A phenylalanine on a β-strand of the target sits at the heart of this binding site, with more nonpolar side chains beside it and charged ones around the rim. The target is a cysteine peptidase family C39 domain-containing protein from Bacteroides, and the binder is a 66-residue minibinder. Nothing here comes from a binding experiment: every structure and outcome is a prediction.

Target sequence: MNAHQKIIKDNARSILKIITNHYGVKYSAALYQILKEHPDFPSVLSFQYMLRRMGKDSFAIHTSYEELTKMPAPFIIHGTTNVDLFLFVTKATAKSVQIIDEKGRTESIKKEDLVRMWDGNILIIDNLPGKINISLKSKFDIFIKLGGCNLNCVIKE

Starting binder: MTYFEIFAELVARLRRGEALTRDELQSFADQLNRLLPADFGVRFTPEEVRRVARIFLRADERRRRQ

Computed backbone of the complex, before any changes:
Amino acid sequence: MNAHQKIIKDNARSILKIITNHYGVKYSAALYQILKEHPDFPSVLSFQYMLRRMGKDSFAIHTSYEELTKMPAPFIIHGTTNVDLFLFVTKATAKSVQIIDEKGRTESIKKEDLVRMWDGNILIIDNLPGKINISLKSKFDIFIKLGGCNLNCVIKE
Amino acid sequence: MTYFEIFAELVARLRRGEALTRDELQSFADQLNRLLPADFGVRFTPEEVRRVARIFLRADERRRRQ
């Protein structure tokens, strides 16, 4: 595994920890294994899969910065292939976004910097904190409707 | 229309208490799918539109409560 792949995998783990903190649940190796078992890990699709296993809705779109500022926070974005990092965005304005770093601190990224590093994809997540039920059983019909079902149909619990 | 305008109309209809028909949900899905790049790899279905509606309705309720 090259240094870039390690960085992106470590970043994905950090994003998972931020997600669990957002929902008020403890990070666990079991949640990370669910995230990693997706064939496209690390990806927006792998986060969507993991969130669904936690009983949380999400959806992805490809859009502009102007539309990003209108989307309900929090959401996850992903960098271009050169950057290849995920960011957990808590607020977006016309001039900047706020993210949470791996230490739980807020940081600001100027629009000009974000646009250079962002691939245009957003994963918008259910922002209602509360009870999480991790599904250990396959929801076969749900996986089929979300696409990529051949890989999901092979996953047994 | 933009993603936000489509989502806002969806939320507005639900807040008025309207029950969306399958054809209406498909119409929303078609509008959203026209905005996605051809190579995006996922598409909205009527069921996905229901999920989107829940997310945006909750977000809208939070803004209104201040």
């Amino acid at each position: 595994m090259n240094a870039h792949q390690k960085i992106i995998k470590d970043n994905a783990r950090s994003i998972l920890k931020i997600i669990t903190n957002h929902y008020g649940v403890k990070y666990s190796a079991a949640l990370y294994q669910i995230l990693k078992e997706h064939p496209d890990f690390p990806s927006v699709l792998s986060f969507q899969y993991m969130l669904r296993r936690m009983g949380k809705d999400s959806f992805a779109i490809h859009t502009s910065y102007e539309e990003l500022t209108k989307m309900p926070a929090p959401f996850i974005i992903h960098g271009t292939t050169n950057v290849d990092l995920f960011l957990f965005v808590t607020k977006a304005t016309a001039k900047s976004v706020q993210i949470i770093d791996e230490k739980g601190r807020t940081e600001s990224i100027k629009k000009e910097d974000l646009v250079r590093m962002w691939d245009g994809n957003i994963l918008i997540i259910d922002n209602l904190p509360g009870k999480i039920n991790i599904s250990l059983k396959s929801k076969f019909d749900i996986f089929i409707k979300l696409g990529g079902c051949n890989l999901n149909c092979v996953i047994k619990e | 229309m933009t993603y936000f305008e489509i989502f806002a109309e969806l939320v507005a209809r639900l807040r008025r208490g309207e029950a969306l028909t399958r054809d209406e949900l498909q119409s929303f899905a078609d509008q959203l799918n026209r905005l996605l790049p051809a190579d995006f790899g996922v598409r909205f279905t009527p069921e996905e539109v229901r999920r989107v509606a829940r997310i945006f309705l909750r977000a809208d309720e939070r803004r209104r409560r201040q």

That phenylalanine is the target's Phe59, on a strand running from Ser58 to His62. The starting binder covers this strand with side chains from its first helix, its third helix and a long loop. Its N-terminus meets the target's Glu67, and arginines on its third helix pair with the target's Asp57 and Asp126. Each mutant carries changes to the binder and is compared with the baseline, the best design so far.

## Mutant 1: positions 7 and 48

Phe7Ile/Glu48Val is predicted to be severely damaging. In the baseline, Phe7 on the first helix rests against the target's Phe59 and Met71, while Glu48 on the third only grazes Ser58 and Phe59. The shorter isoleucine may fail to reach that nonpolar patch, but the mutant cannot be placed reliably on the target, and neither change is tested alone.

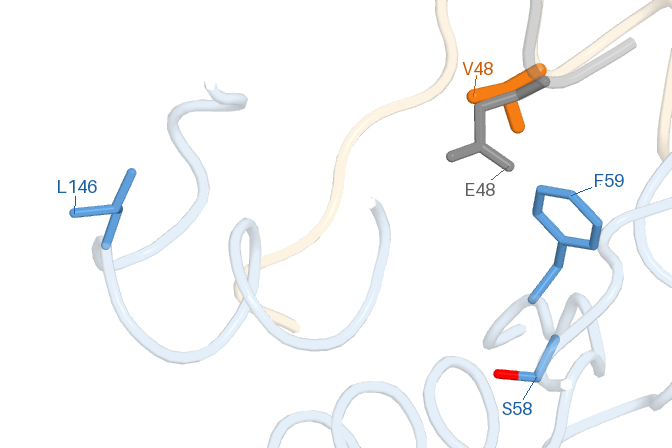
Glu48Val near the target's Ser58 and Phe59, with the old side chain in gray, the new one in orange and target residues in blue. Dashes in these pictures mark polar contacts in a single prediction; a bond that most other predictions lack is treated as absent in the text.

## Mutant 2: positions 4 and 48

With Phe4Glu/Glu48Asp, predicted binding is much weaker. The binder's Phe4 lies against the target's Lys70 and hydrogen-bonds to Glu67 through its backbone. Glutamate could in principle pair with the lysine, but it also removes nonpolar surface and brings negative charge near Glu67. No dependable model shows whether this or the shortening of residue 48 matters more.

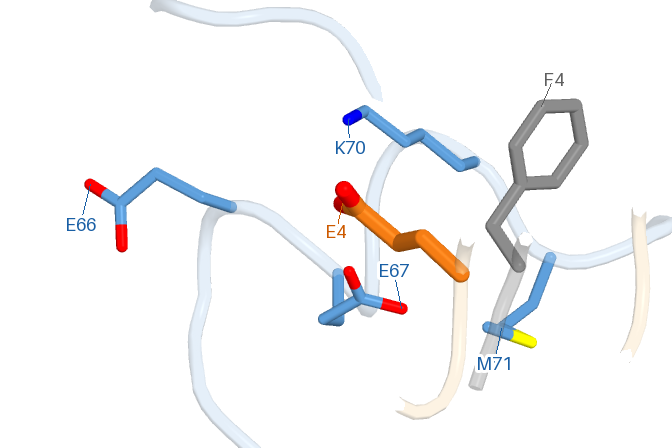
Phe4Glu, overlaid on the baseline pose, near the target's Glu67, Lys70 and Met71.

## Mutant 3: positions 4, 40 and 44

Phe4Asp/Phe40Gln/Phe44Val is expected to reduce affinity sharply. Besides the ring at position 4, it removes two from the binder's loop: Phe40, which covers the target's Ala60, Ile61 and His62, and Phe44, which covers Phe59 and Ile61. The binding mode becomes uncertain, plausibly because smaller or polar side chains bury less of the strand.

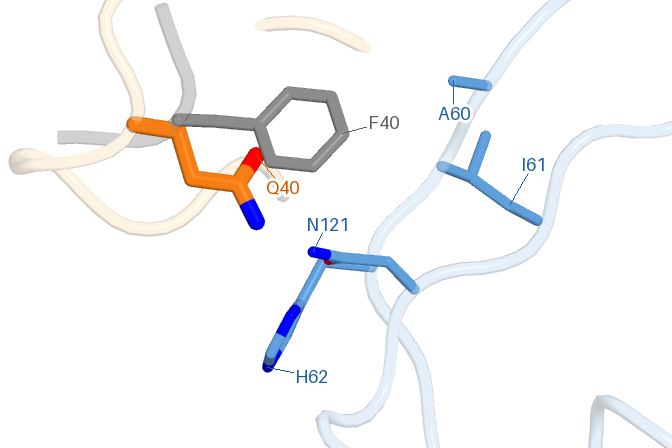
Phe40Gln, overlaid on the baseline pose, beside the target's Ala60, Ile61 and His62.

## Mutant 4: position 37

Predicted affinity decreases steeply with Pro37Lys. This loop proline leans on the target's His62, and its ring also restricts the binder's backbone. A flexible lysine may loosen the loop that presents Phe40 and Phe44, although the mutant's placement is too uncertain to confirm it.

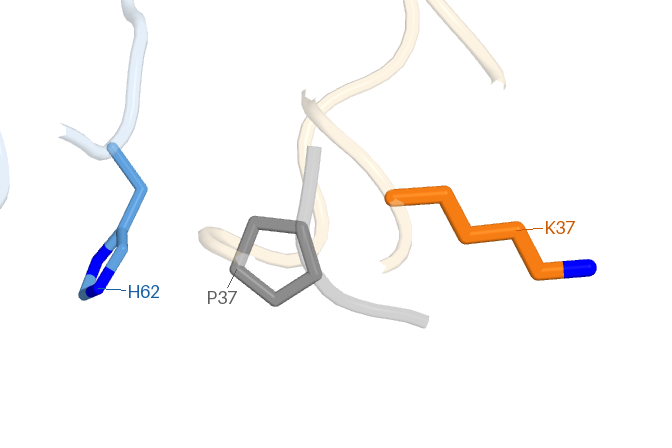
Pro37Lys, overlaid on the baseline pose, next to the target's His62.

## Mutant 5: positions 47 and 51

For Glu47Arg/Arg51Glu, predicted binding is greatly reduced. Both residues are on the third helix, where Glu47 has no lasting contact and Arg51 forms a salt bridge with the target's Asp57. No reliable complex emerges. Turning that attraction into repulsion is the likeliest cause, though the changes are not separated.

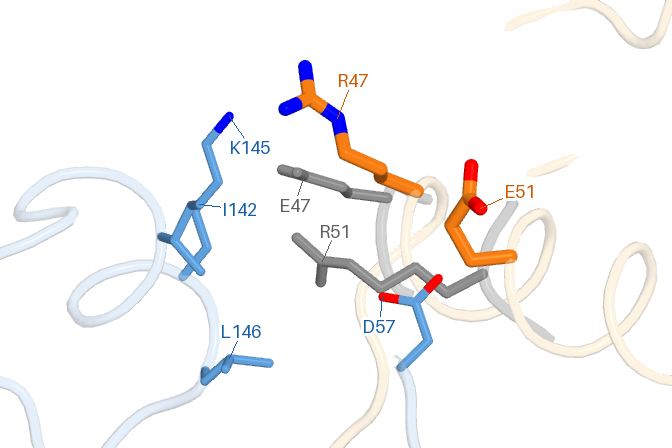
Arg51Glu and Glu47Arg, overlaid on the baseline pose, with the target's Asp57, Lys145 and Leu146.

## Mutant 6: positions 3 and 4

Tyr3His/Phe4Ile is predicted to be strongly advantageous and becomes the baseline. Tyr3 lay along the target's Ile61, His62 and Thr63, with a hydrogen bond to the His62 backbone; histidine keeps only the Ile61 contact. Ile4 retains the backbone hydrogen bond to Glu67 and now nestles against Glu67 and Met71 as well as Lys70.

The binder also shifts. Its Ile55 reaches the target's Pro72 and Ile124, and its Glu48 meets Phe59, while Phe7 leaves Phe59 and Met71 and Arg54 parts from Asp57. Smaller side chains may let the first helix settle better, but the credit belongs to the pair.

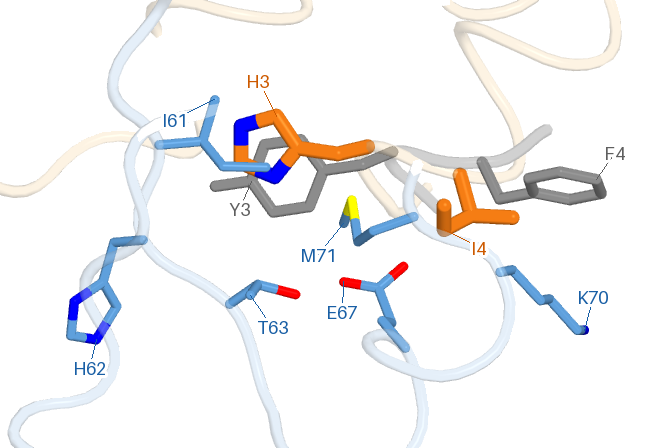
Tyr3His and Phe4Ile among the target's Ile61, His62, Thr63, Glu67, Lys70 and Met71.

## Mutant 7: positions 36, 37 and 58

Predicted binding is far weaker with Leu36Gln/Pro37Thr/Arg58Gln. In the loop, Gln36 trades leucine's contact with the target's Ile61 for a hydrogen bond to the Ala60 backbone, and Thr37 still touches His62. On the third helix, Gln58 stays against the target's Leu128 but loses arginine's salt bridge to Asp126 and hydrogen bond to Asn127. The binder's Ile55 also loses its backbone bond to Asn127. The missing charge and the missing proline are both plausible causes.

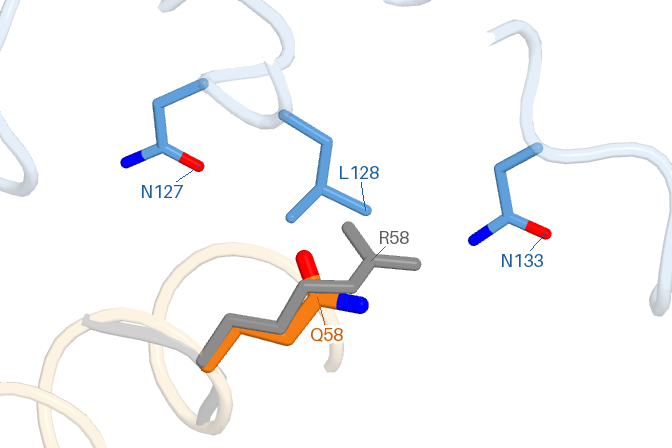
Arg58Gln near the target's Asn127 and Leu128, with the old binder overlaid on the new pose.

## Mutant 8: position 37

Pro37Asn is predicted to be highly damaging. The proline lies against the target's His62 in this baseline too, and the binder has no convincing placement without it. Two quite different replacements have now fared badly alone, suggesting that proline's rigid shape is what matters.

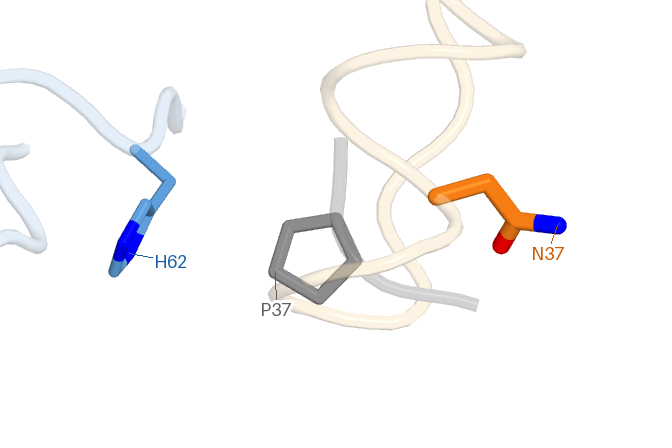
Pro37Asn, overlaid on the baseline pose, beside the target's His62.

## Mutant 9: positions 36, 59 and 62

Leu36Ile/Ala59Glu/Arg62Lys is expected to reduce affinity greatly. The binder's Leu36 contacts the target's Ile61, its Ala59 sits against Pro72, and its Arg62 only brushes Asn127. Two changes are conservative, whereas glutamate puts bulk and charge where a methyl group met a nonpolar ring. That makes it a suspect, but there is no trustworthy structure to check.

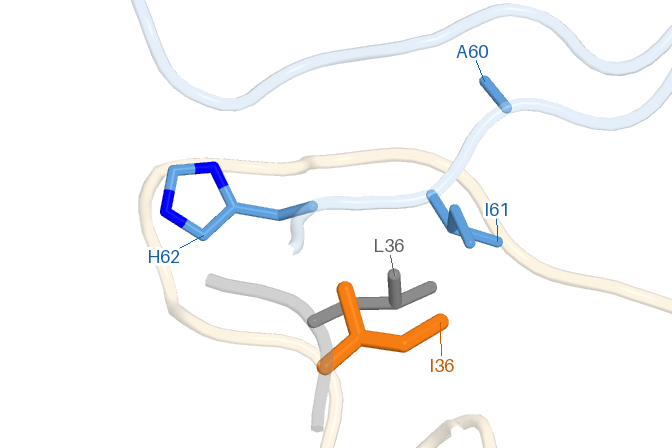
Leu36Ile, overlaid on the baseline pose, by the target's Ala60, Ile61 and His62.

## Mutant 10: position 36

With Leu36Gln alone, predicted binding is improved, and the change is carried forward. Glutamine keeps the contact with the target's Ile61 and adds hydrogen bonds to the backbone of Ala60 and His62, while the binder's His3 gains contact with Glu67. An amide can both donate and accept hydrogen bonds, which probably suits the strand's exposed backbone. The predicted loss in mutant 7 therefore seems to depend on its other two changes.

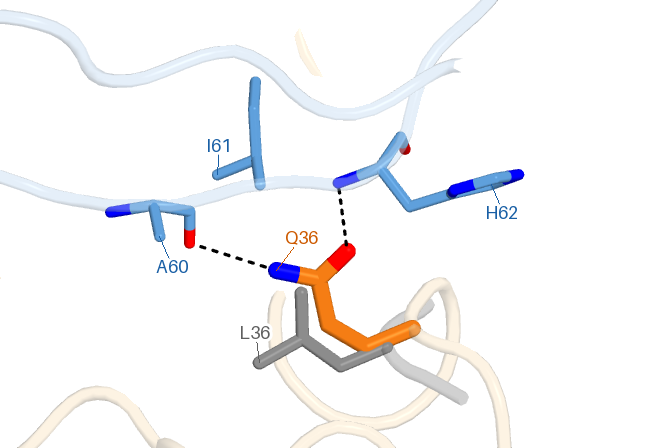
Leu36Gln alongside the target's Ala60, Ile61 and His62.

## Mutant 11: position 57

Predicted affinity decreases with Leu57Tyr. This third-helix leucine has no regular target contact, whereas tyrosine reaches the target's Phe140 and the binder moves. Phe7 returns to Phe59 and Met71, and Arg54 to Asp57, but Gln36 loses its bond to Ala60, and Glu48 and Arg51 leave Phe59. These exchanges do not clearly explain the result, but they show that an added aromatic contact need not help.

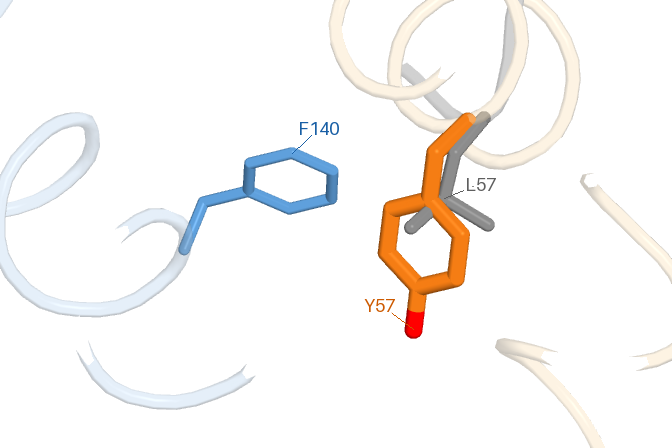
Leu57Tyr and the target's Phe140, with the old binder overlaid on the new pose.

## Mutant 12: positions 36, 40 and 44

Gln36Asp/Phe40Tyr/Phe44Asn leaves predicted binding much weaker, with no well-defined complex. All three loop residues face the target's stretch from Phe59 to His62. Aspartate is shorter than glutamine and cannot donate a hydrogen bond, tyrosine adds a hydroxyl that may be hard to bury, and asparagine removes the ring over Phe59 and Ile61. Any of these could contribute.

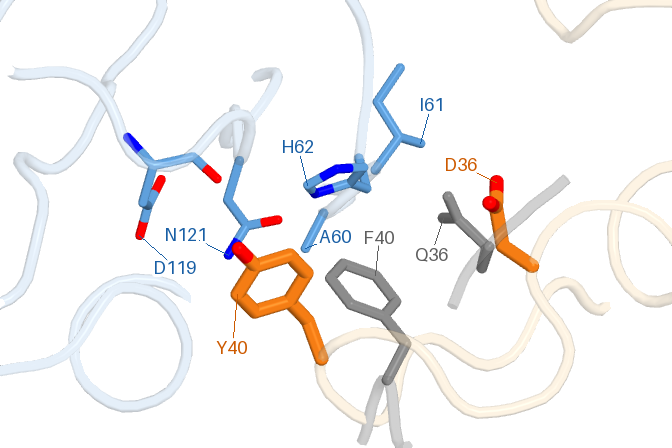
Phe40Tyr and Gln36Asp, overlaid on the baseline pose, near the target's Ala60, Ile61, His62 and Asn121.

## Mutant 13: positions 22, 42 and 56

Arg22Glu/Val42Ala/Phe56Met is expected to enhance affinity, and all three changes enter the baseline. Position 22, on the second helix, has no stable target contact before or after. In the loop, Val42 only skimmed the target's Leu45, Gln48 and Ala60, whereas Ala42 settles on Leu45. On the third helix, Phe56 touched Met71, Pro72 and Ile124; Met56 touches Phe59 and Pro72.

As the binder shifts, Phe7 regains the target's Phe59 and Met71 and Ile55 meets Asp57, while Gln36 loses its Ala60 bond and Glu48 and Arg51 leave Phe59. Much of this also happens in mutant 11, so it cannot alone explain the gain. Flexible methionine and compact alanine may fit better, but neither is tested separately.

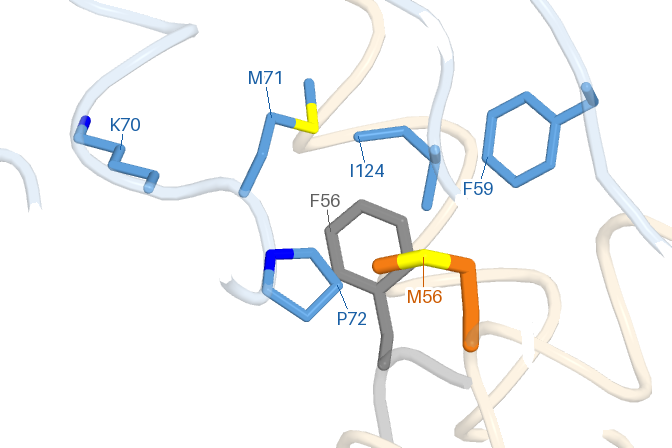
Phe56Met among the target's Phe59, Met71, Pro72 and Ile124.

## Mutant 14: positions 36 and 62

For Gln36Gly/Arg62Leu, predicted affinity decreases markedly and the binder's position becomes unclear. The binder's Arg62 has no persistent contact, while its Gln36 lies against the target's Ile61 and His62. Glycine removes that side chain and frees the backbone next to Pro37, making it the likelier cause.

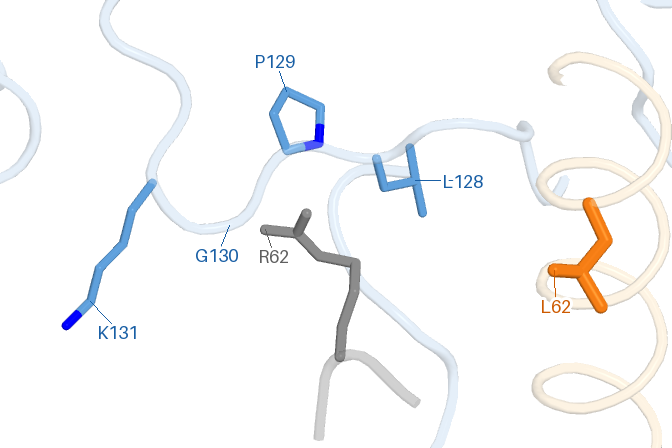
Arg62Leu, overlaid on the baseline pose, near the target's Leu128, Pro129 and Lys131.

## Mutant 15: positions 36, 54 and 55

Gln36Leu/Arg54Leu/Ile55Phe is predicted to be very damaging. It reverses the earlier change at position 36, removes Arg54's salt bridge to the target's Asp57, and enlarges Ile55, which fits against Asp57, Ser58, Phe59 and Asp126. Lost polar interactions and crowding are both possible, and no credible model distinguishes them.

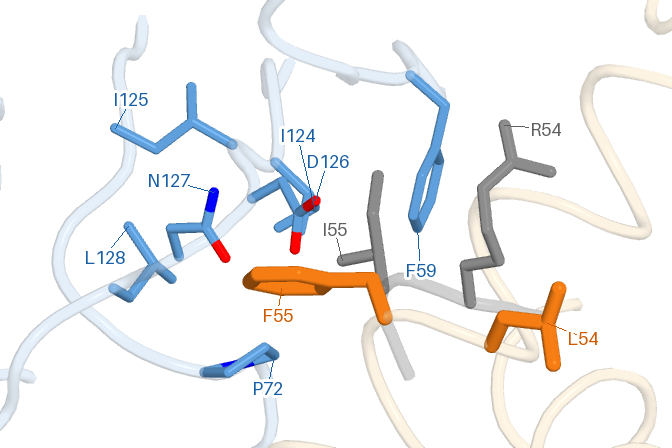
Ile55Phe and Arg54Leu, overlaid on the baseline pose, with the target's Phe59, Pro72, Ile124 and Asp126.

## Mutant 16: positions 3 and 48

Predicted binding is substantially reduced by His3Asn/Glu48Phe. Asn3 keeps histidine's hydrogen bonds to the target's Glu67 and adds one to the His62 backbone, but leaves Thr63. Phe48 gives up glutamate's salt bridge with the target's Arg52 to touch Phe59. The binder shifts, so that Gln36 loses Ile61 and Ala42 moves from Leu45 to the target's Ile155. The lost charge pair and displaced loop may outweigh the new contacts.

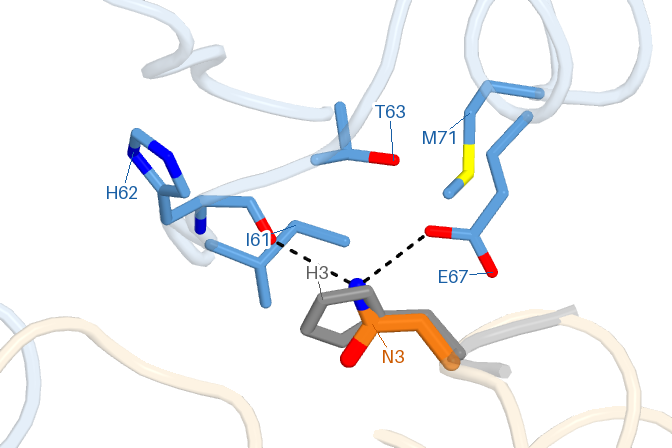
His3Asn near the target's Ile61, His62, Thr63 and Glu67, with the old binder overlaid on the new pose.

## Mutant 17: position 54

Arg54Ala is expected to reduce affinity drastically. Alanine cannot replace this third-helix arginine's salt bridge to the target's Asp57, and the complex is no longer modelled reliably. The charge pair seems important to this baseline, even though mutant 6 fared well with the arginine present but unpaired.

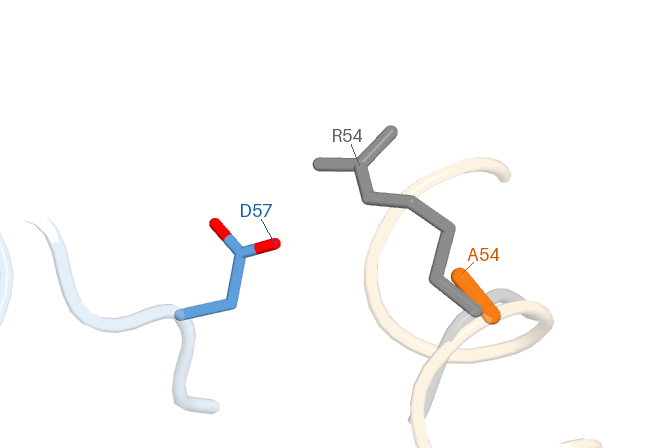
Arg54Ala, overlaid on the baseline pose, opposite the target's Asp57.

## Mutant 18: positions 4 and 52

With Ile4Arg/Val52Leu, predicted binding is weaker. Arg4 still touches the target's Lys70 and bonds to the Glu66 backbone, but loses isoleucine's contacts with Glu67 and Met71. On the third helix, Leu52 keeps valine's contact with Phe59 and adds Ile124. The binder moves: His3 gains Met71, Gln36 bonds to Ala60 and Glu48 meets Phe59, but Thr2 loses its hydrogen bond to Glu67, His3 no longer rests on that residue, and Phe7 leaves Phe59. A poorer seat for the first helix is a reasonable explanation.

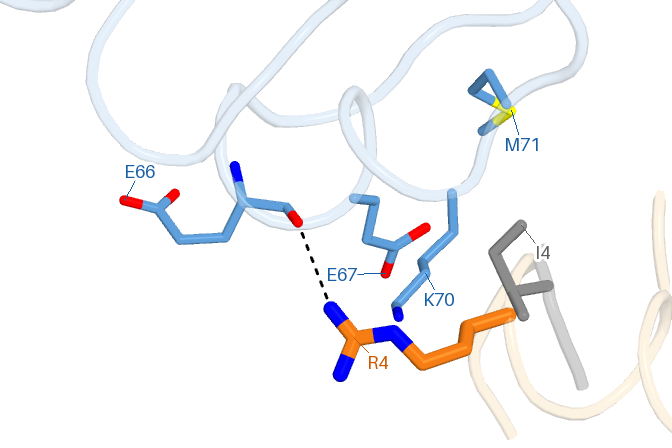
Ile4Arg near the target's Glu66, Glu67, Lys70 and Met71.

## The final design

The best design is mutant 13, which carries Tyr3His/Phe4Ile/Arg22Glu/Leu36Gln/Val42Ala/Phe56Met. Its predicted binding is far stronger than that of the starting binder, and its interface is modelled with confidence.

Final binder: MTHIEIFAELVARLRRGEALTEDELQSFADQLNRLQPADFGARFTPEEVRRVARIMLRADERRRRQ

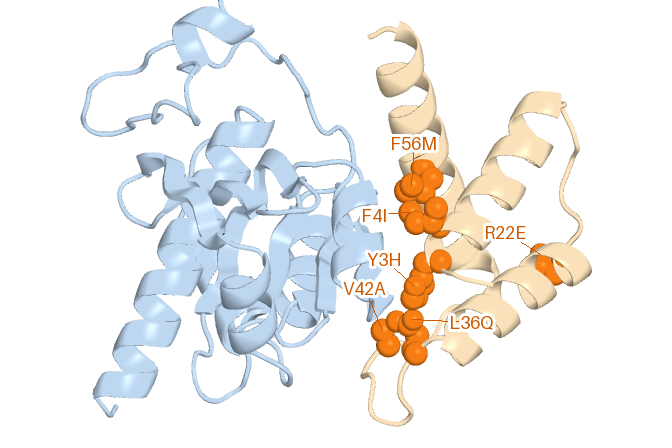
The whole final complex, with the target in pale blue, the binder in pale orange and side chains that differ from the start as orange spheres.

## What this target wants

The predictions favor nonpolar cover over the target's Phe59, Ile61, Met71 and Pro72, supplied by the binder's Phe7, Phe40, Phe44, Val52, Ile55, Met56 and Ala59. Near the target's Glu67, they favor histidine at binder position 3 together with isoleucine at 4. In the loop, they favor glutamine at 36 and proline at 37, both supported by single changes, with a small alanine at 42 as part of a combination.

Around the rim, the preferred design matches charges. The binder's Arg51 and Arg54 face the target's Asp57, its Arg58 faces Asp126, and its Glu48 faces Arg52; only Arg54 is tested alone.

The predictions argue against replacing Pro37, removing these charged partners, putting a charge at position 4, or stripping the loop of its aromatic rings. They also discourage adding bulk merely to gain a contact, since the mutants with new rings at positions 48, 55 and 57 all have weaker predicted binding.